# Swapping side chains on a nanobody against a PASTA domain protein

The target is a PASTA domain-containing protein from Arthrobacter.

Target sequence: MAAAAPTAAAIIPATAVIPANVVGMNAEALDDELSLLGFKKVIYNSDTGKTVLLLSNWTVTGIDNAGAEQAVDKAVVVHVTK

Starting nanobody, numbered sequentially along the chain: QVQLQESGGGLEQPGGSLRLSCATSGVTSPIYAQGWYRQAPGKQRELVATFILDEPTEYADFVEGRFTISRDNAKNTVYLQMNGLRPEDTAVYYCHALIAYGNVHSAMRYWGQGTQVTVSS

Folding the sequences together gives this model.
């Protein structure tokens, strides 16, 4: 193979940097940002033990691995409260 | 695995009607919320209407009674009946779902691929 010339088809898992400084954001807004960055799986964990039913009603309290580069097909874990 | 497939978009005149459909497959966990968002060019995606488990259905204020969300559980399909269409309703409409992940305190958000609605004379 011509080792120097990558093709677009060979770049399947991309990475993106998990946003930092997200505490206090509306969870819906953070979900939009993560989608634009290419993250395909986002898990929302409730700090209160209540079920996360509608993201716009929730406020971000944390995000795992903030600032780290991560494969976009790996789940991002977001912590939320009402 | 989970797939949401929208249909029913198209071109319509102001005051006209469209009915959007969202067929759902691959769901093995409880659905916490399911409904519709929209995104116009240059704007953020915004809620239109959604079913919420054990809660009243929620509609965005801009709907103003013109749209009605409904579902047919036998067909695993959610609908958006859009009446009184206006040019500002022009957008890509996305089906969404928020589905239990692991336990009742965790959920994952899913999106369909979108269906275009265009309202112009």
């Amino acid at each position: 193979m011509a080792a120097a010339a990558p093709t677009a088809a060979a770049i399947i898992p991309a990475t993106a940097v998990i946003p930092a400084n997200v505490v206090g954001m509306n969870a819906e807004a953070l979900d939009d940002e993560l989608s634009l960055l290419g993250f395909k799986k986002v898990i929302y964990n409730s700090d209160t033990g209540k079920t996360v039913l509608l993201l716009s009603n929730w406020t971000v309290t944390g995000i795992d691995n903030a600032g780290a580069e991560q494969a976009v097909d790996k789940a991002v874990v977001v912590h939320v409260t009402k | 695995q989970v797939q949401l497939q929208e249909s029913g978009g198209g071109l319509e005149q102001p005051g006209g009607s469209l009915r959007l459909s969202c067929a759902t497959s691959g769901v093995t966990s409880p659905i916490y919320a399911q409904g519709w968002y929209r995104q116009a060019p240059g704007k953020q995606r915004e809620l239109v209407a959604t079913f919420i488990l054990d809660e009243p259905t929620e509609y965005a204020d801009f709907v103003e009674g013109r749209f009605t969300i409904s579902r047919d559980n036998a067909k695993n399909t959610v609908y958006l009946q859009m009446n009184g269409l206006r040019p500002e309703d022009t957008a890509v409409y996305y089906c969404h779902a928020l589905i239990a992940y692991g336990n009742v305190h965790s959920a994952m958000r899913y999106w369909g691929q979108g269906t275009q609605v265009t309202v112009s004379s």

Every structure here is computed, so each effect on binding is a prediction rather than a measurement.

## CDR2 and CDR3

Problem: With I52F+L53Y+Y101M, would you expect the starting nanobody to bind more strongly or more weakly?

Solution: More weakly, by prediction. In the binder's CDR2, Ile52 rests against target Leu53 and Leu54, while the binder's own Leu53 grazes target Leu53. In CDR3, Tyr101 lies against target Ile43. The variant has no reliable pose, so the contacts cannot show which swap is responsible.

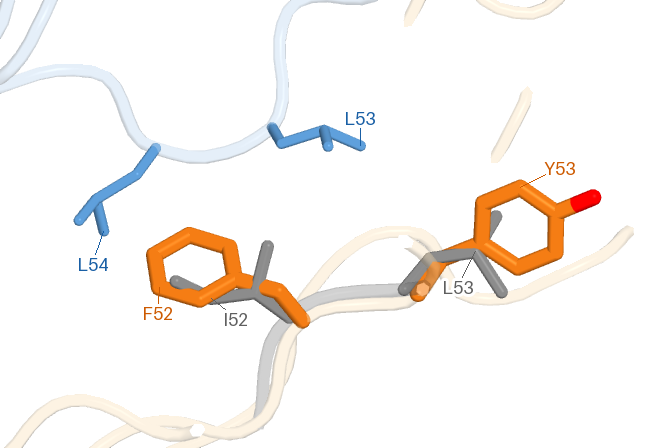
I52F+L53Y laid onto the earlier pose beside target Leu53 and Leu54, with old side chains gray, new ones orange and target residues blue. In every panel, a dashed line is a polar contact in that particular model; the text counts only contacts that most of the models share.

Problem: Would you expect Y101R+H105Q+R109L to destabilise the complex?

Solution: Yes, it is likely destabilised. Binder His105 hydrogen-bonds to the backbones of target Ser46 and Gly49, and binder Arg109 forms a salt bridge with target Asp31. Leucine cannot keep that bridge, but three swaps and an uncertain pose leave the cause open.

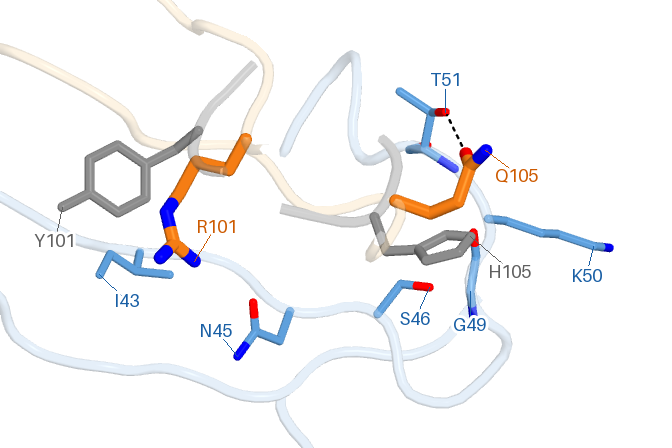
H105Q+Y101R near target Ile43, Ser46 and Gly49.

Problem: How would A107W change the interaction with the target?

Solution: It is predicted to weaken it. Binder Ala107 makes a backbone hydrogen bond with Tyr44 in a target strand. Such pairing holds the chains close, perhaps too close for tryptophan, though the variant cannot be placed with confidence.

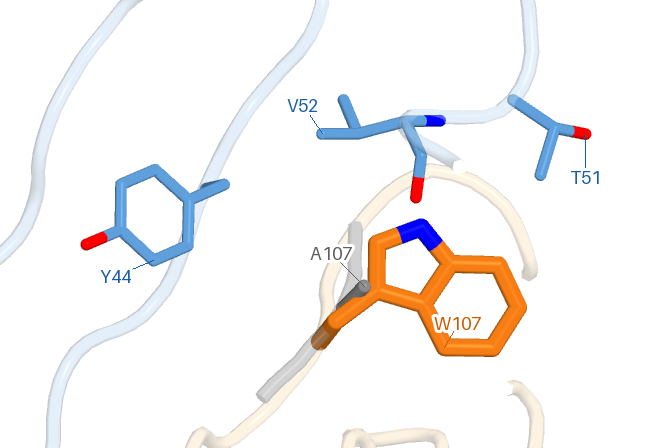
A107W near target Tyr44, Thr51 and Val52.

## CDR1 and CDR3 at the target's loop

Problem: Is A33T+L98M+V104E likely to harm or help the complex?

Solution: It is predicted to help greatly, and this becomes the best design so far. In CDR1, Thr33 settles against target Leu53, which alanine only brushes. In CDR3, Met98 keeps leucine's contacts with target Val52 and Leu55 but leaves Leu53, and Glu104 just reaches target Thr51. The fit around this hydrophobic stretch may improve, but no single swap can take the credit.

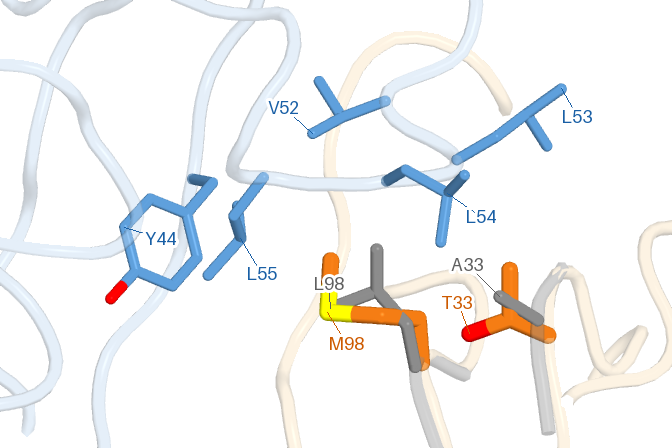
L98M+A33T near target Val52, Leu53 and Leu55.

Problem: Is Q34M+M98L+H105Y an improvement over the best design so far?

Solution: No, it is a predicted step backward. Binder position 34 makes no lasting contact either way. Restoring binder Leu98 trades target Leu55 for Leu53, while binder Tyr105 keeps the backbone bond to target Ser46 but loses histidine's hydrogen bond to Gly49. Either change could matter.

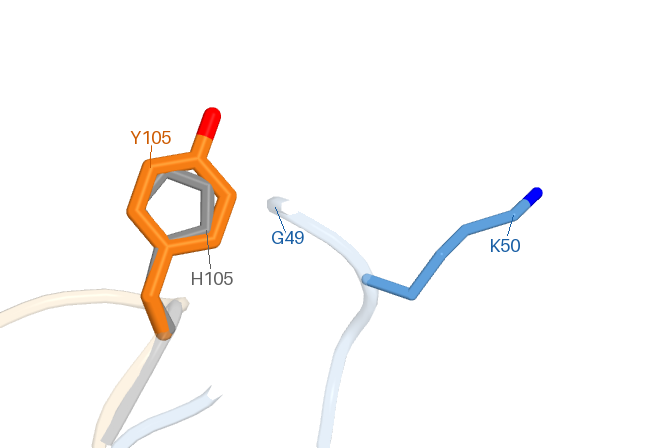
H105Y near target Gly49 and Lys50.

## CDR3 along the target's strand and helix

Problem: With R109Y, would you call the result a stronger or weaker binder?

Solution: Much weaker, as modelled. Binder Arg109 forms salt bridges with Glu28 and Asp31 on a target helix. Tyrosine lies against target Asp31, Tyr44 and Leu55, and binder Thr33 gains a hydrogen bond to the target's backbone, but these apparently cannot replace the charge pairing.

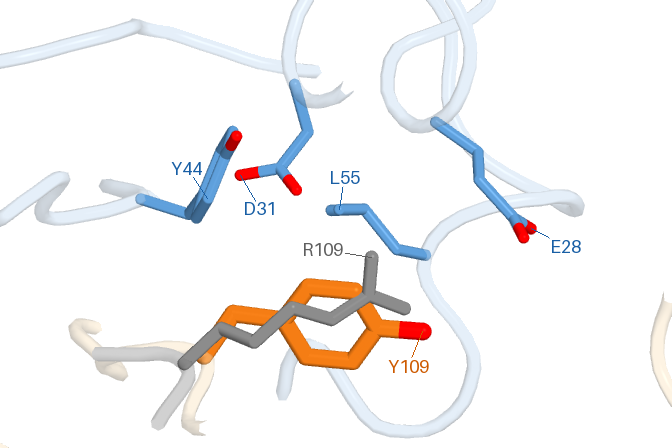
R109Y near target Glu28, Asp31, Tyr44 and Leu55.

Problem: Would you expect S106D to destabilise the complex?

Solution: Yes, the predicted loss is large. Binder Ser106 hydrogen-bonds to target Asn45. Aspartate is larger and charged, and its side chain cannot donate a hydrogen bond. Any of these may matter, but no dependable pose emerges.

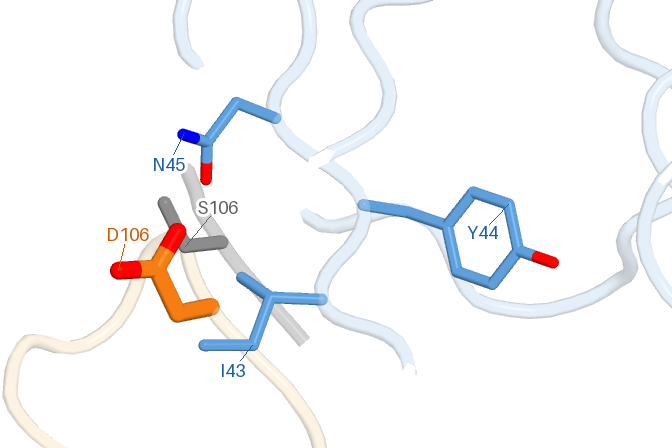
S106D near target Ile43, Tyr44 and Asn45.

Problem: How would A107L change the interaction?

Solution: It is expected to weaken it sharply. Like tryptophan, leucine leaves the pose unresolved. Together they suggest little room where the binder's backbone pairs with target Tyr44.

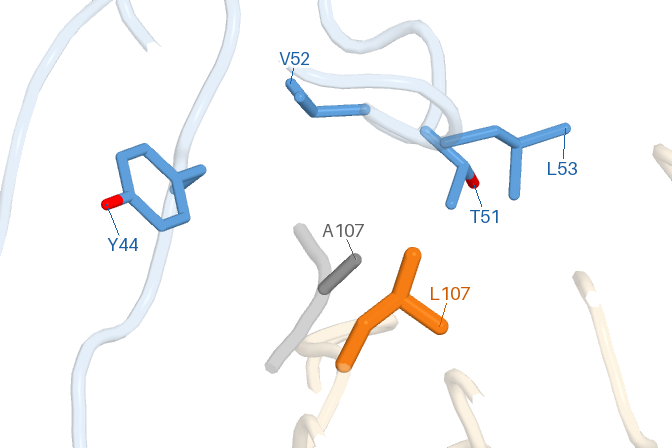
A107L near target Tyr44, Val52 and Leu53.

Problem: Is S106G harmful or helpful to the complex?

Solution: Harmful, by prediction. Glycine loses the hydrogen bond to target Asn45. Neighbouring binder His105 gives up its backbone bond to target Ser46 and engages Lys50, Thr51 and Val52 instead. Serine may therefore help keep CDR3 aligned with the strand.

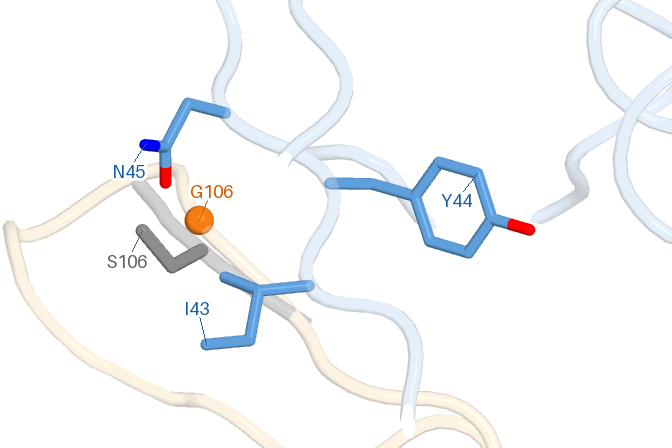
S106G near target Tyr44 and Asn45.

Problem: Does H105Q+S106W+M108Y improve on the best design so far?

Solution: No, predicted binding falls a long way. The swaps alter the binder's partners for target Gly49, Asn45, Lys41 and Ile43 at once. Crowding along the strand is plausible, but the pose is too uncertain to show it.

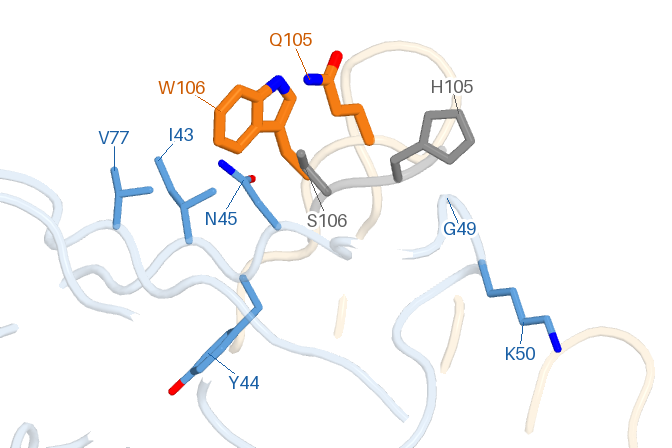
H105Q+S106W laid onto the earlier pose near target Asn45 and Gly49.

Problem: Would M108Q give a stronger or weaker binder?

Solution: A far weaker one, as computed. Binder Met108 lies against target Lys41 and Ile43. Glutamine has a similar reach but a polar tip, so hydrophobic contact probably matters here, although there is no trustworthy pose to check.

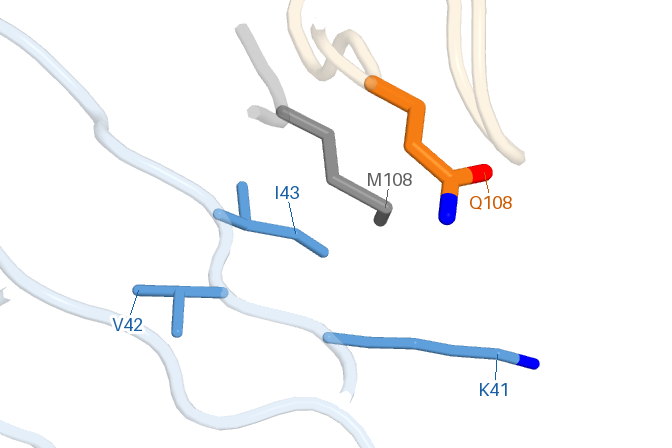
M108Q near target Lys41, Val42 and Ile43.

Problem: Would you expect M108W to destabilise the complex?

Solution: Yes, it is likely much less stable. The variant has no clear placement. Hydrophobicity alone seems insufficient: the surface over target Lys41 and Ile43 may suit a slim, flexible chain better than a broad ring.

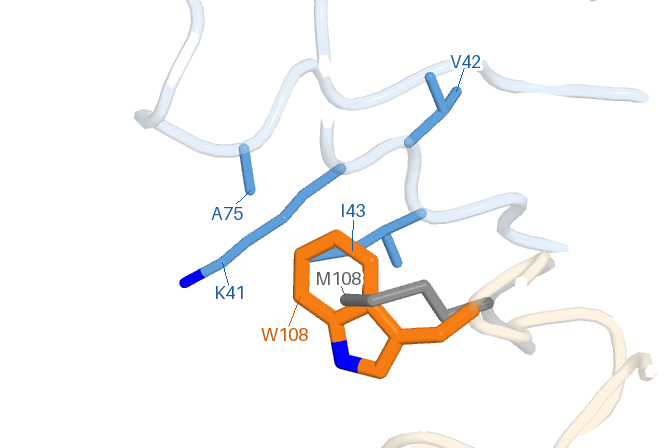
M108W laid onto the earlier pose near target Lys41 and Ile43.

## CDR1, CDR2 and the base of CDR3

Problem: How would T33S+Q34M+R109K change the interaction?

Solution: It would weaken the modelled interaction. Binder Ser33 exchanges packing against target Leu53 for a hydrogen bond to its backbone, and binder Met34 finds no steady partner. Binder Lys109 keeps the bridge to target Asp31 and adds a backbone bond to Val42, but loses Glu28. The separate costs are unknown.

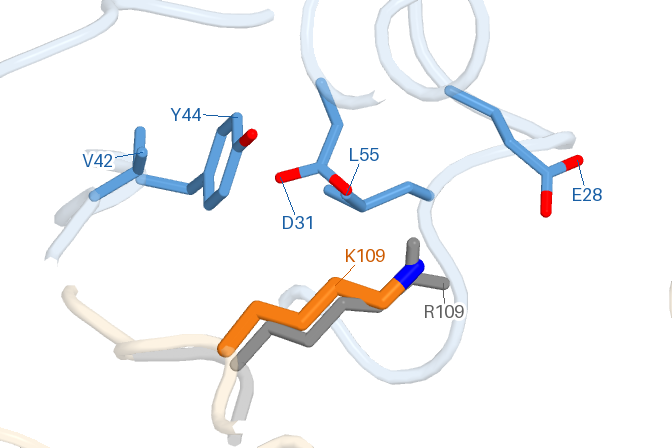
R109K near target Glu28, Asp31 and Val42.

Problem: Is Y32L harmful or helpful?

Solution: Helpful, by prediction, and the swap is carried forward. In CDR1, Tyr32 touches target Thr51 and Leu53, whereas leucine keeps only Thr51. Binder Met98 also loses contact with target Val52. These losses do not explain the gain.

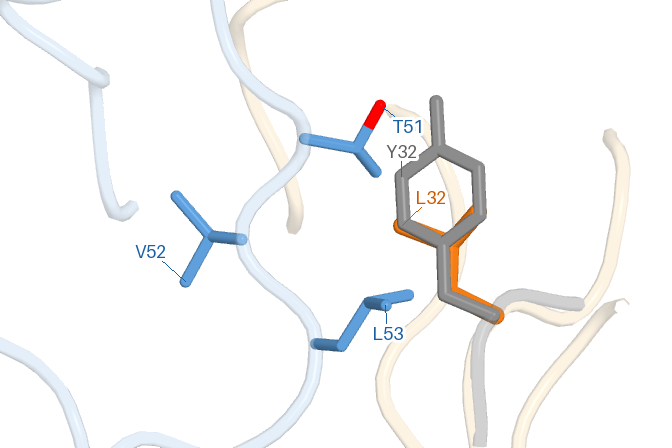
Y32L near target Thr51, Val52 and Leu53.

Problem: Is I52V+M108V+R109K an improvement over this new best design?

Solution: No, it is a large predicted setback. Binder Val52 still meets target Leu53 and Leu54, and binder Val108 meets target Lys41 and Ile43. In the best design so far, Arg109 bridges to target Asp31, hydrogen-bonds to Ser35 and lies against Val42 and Tyr44. Lysine keeps the bridge but loses the Ser35 bond and that packing, touching Leu55 instead. The shorter valines may also contribute.

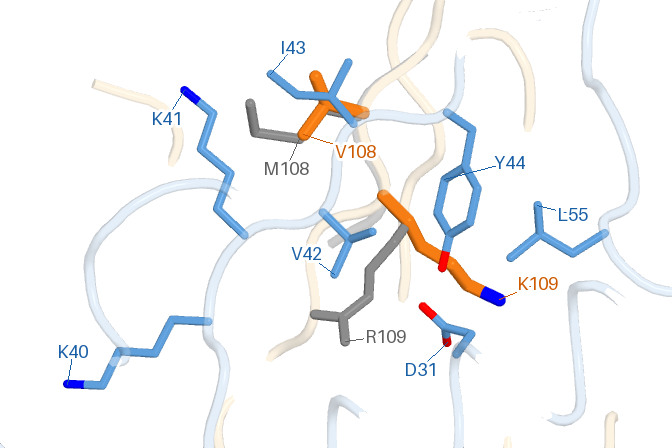
R109K+M108V near target Asp31, Lys41 and Ile43.

Problem: With L32Y+T33S+A107S, would you expect a stronger or weaker binder?

Solution: A much weaker one is predicted. Binder Tyr32 regains target Leu53, while binder Ser33, Ser107 and Glu104 add hydrogen bonds to target Leu53, Val52 and Thr51, respectively. Extra bonds need not help, since polar groups must shed water to make them. The variant also undoes the favorable Y32L and loses Thr33's packing, so blame cannot be assigned.

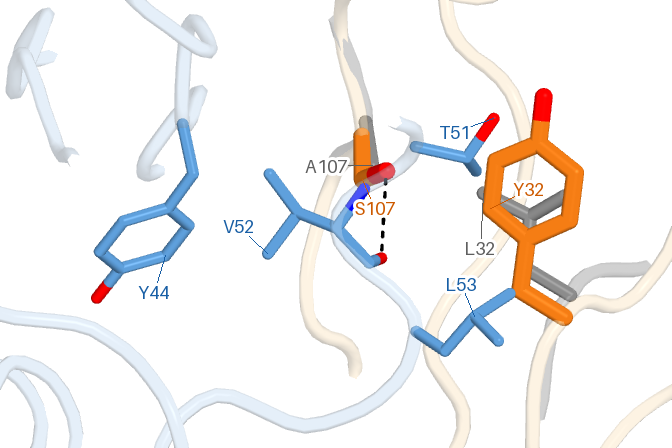
A107S+L32Y near target Tyr44, Thr51, Val52 and Leu53.

Problem: With binder Leu32 now in place, would you expect R109Y to destabilise the complex?

Solution: Yes, the computed loss is again large. Tyrosine keeps the backbone bond to target Val42 and the contact with Tyr44, but loses the Asp31 salt bridge and Ser35 hydrogen bond. New contacts from binder Thr33 and Tyr37 apparently fail to compensate.

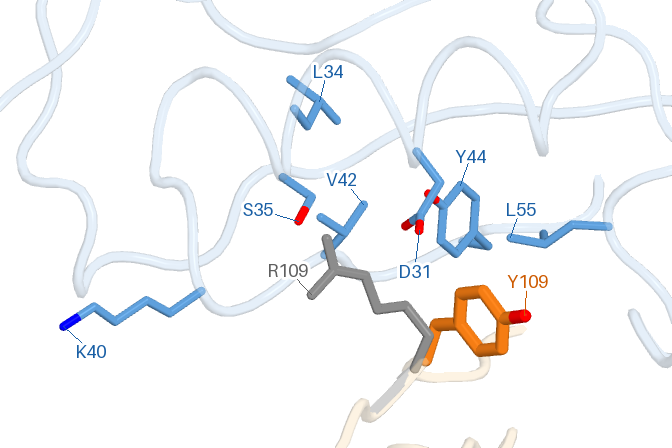
R109Y near target Asp31, Ser35, Val42 and Tyr44.

Problem: How would R109T change the interaction?

Solution: It is predicted to weaken it, though less than tyrosine does. Threonine keeps the backbone bond to target Val42, loses Ser35 and replaces the Asp31 salt bridge with a hydrogen bond. That remaining polar link may soften the loss of charge.

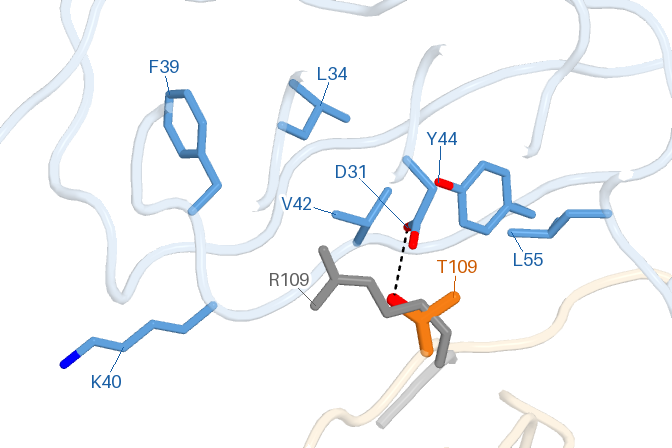
R109T near target Asp31, Val42 and Tyr44.

Problem: Is L53I in the binder harmful or helpful?

Solution: Helpful, as modelled, and it is kept. In CDR2, Leu53 has no stable target contact, and isoleucine only grazes target Leu53. So faint a touch hardly explains the gain, though branching nearer the backbone might steady the loop.

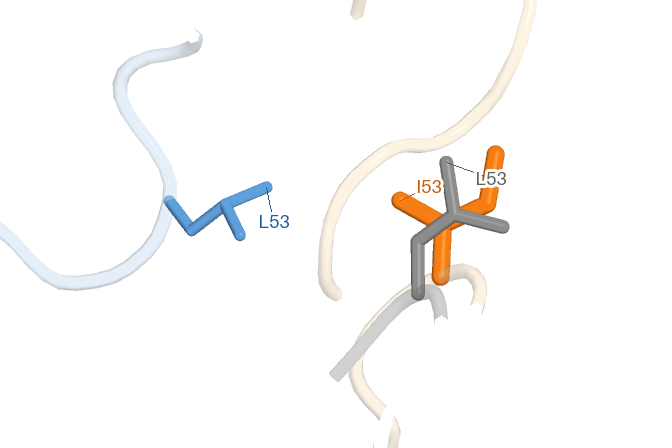
Binder L53I near target Leu53.

## The whole interface

The best design overall carries Y32L+A33T+L53I+L98M+V104E. It is predicted to bind far better than the start, with a confidently modelled interface.

Final sequence: QVQLQESGGGLEQPGGSLRLSCATSGVTSPILTQGWYRQAPGKQRELVATFIIDEPTEYADFVEGRFTISRDNAKNTVYLQMNGLRPEDTAVYYCHAMIAYGNEHSAMRYWGQGTQVTVSS

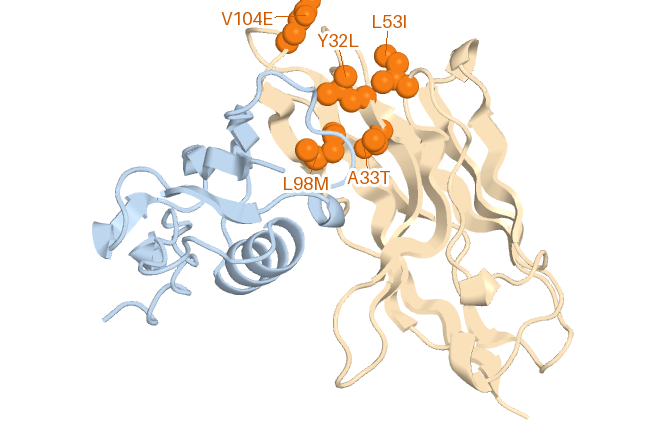
The final complex, with the target pale blue, the binder pale orange and side chains that differ from the start as orange spheres.

The predictions favor a CDR3 that runs along the target's strand, with binder His105 and Ala107 pairing backbones with target Ser46 and Tyr44. They favor a small hydroxyl at binder 106 for target Asn45, alanine at 107, and flexible, nonpolar methionine at 108 over target Lys41 and Ile43. Arginine suits binder 109, where it reaches both Asp31 and Ser35 on the target's helix. Framework Arg45 and Trp111 also bond to that helix in the final model, though neither is varied.

Around target Thr51 to Leu55, the favored design packs with binder Leu32, Thr33, Ile52 and Met98, with Ile53 at the edge. Of these, only Leu32 and Ile53 are supported by single swaps. The predictions argue against bulk at binder 107, aspartate or glycine at 106, a polar tip or broad ring at 108, and giving up arginine at 109.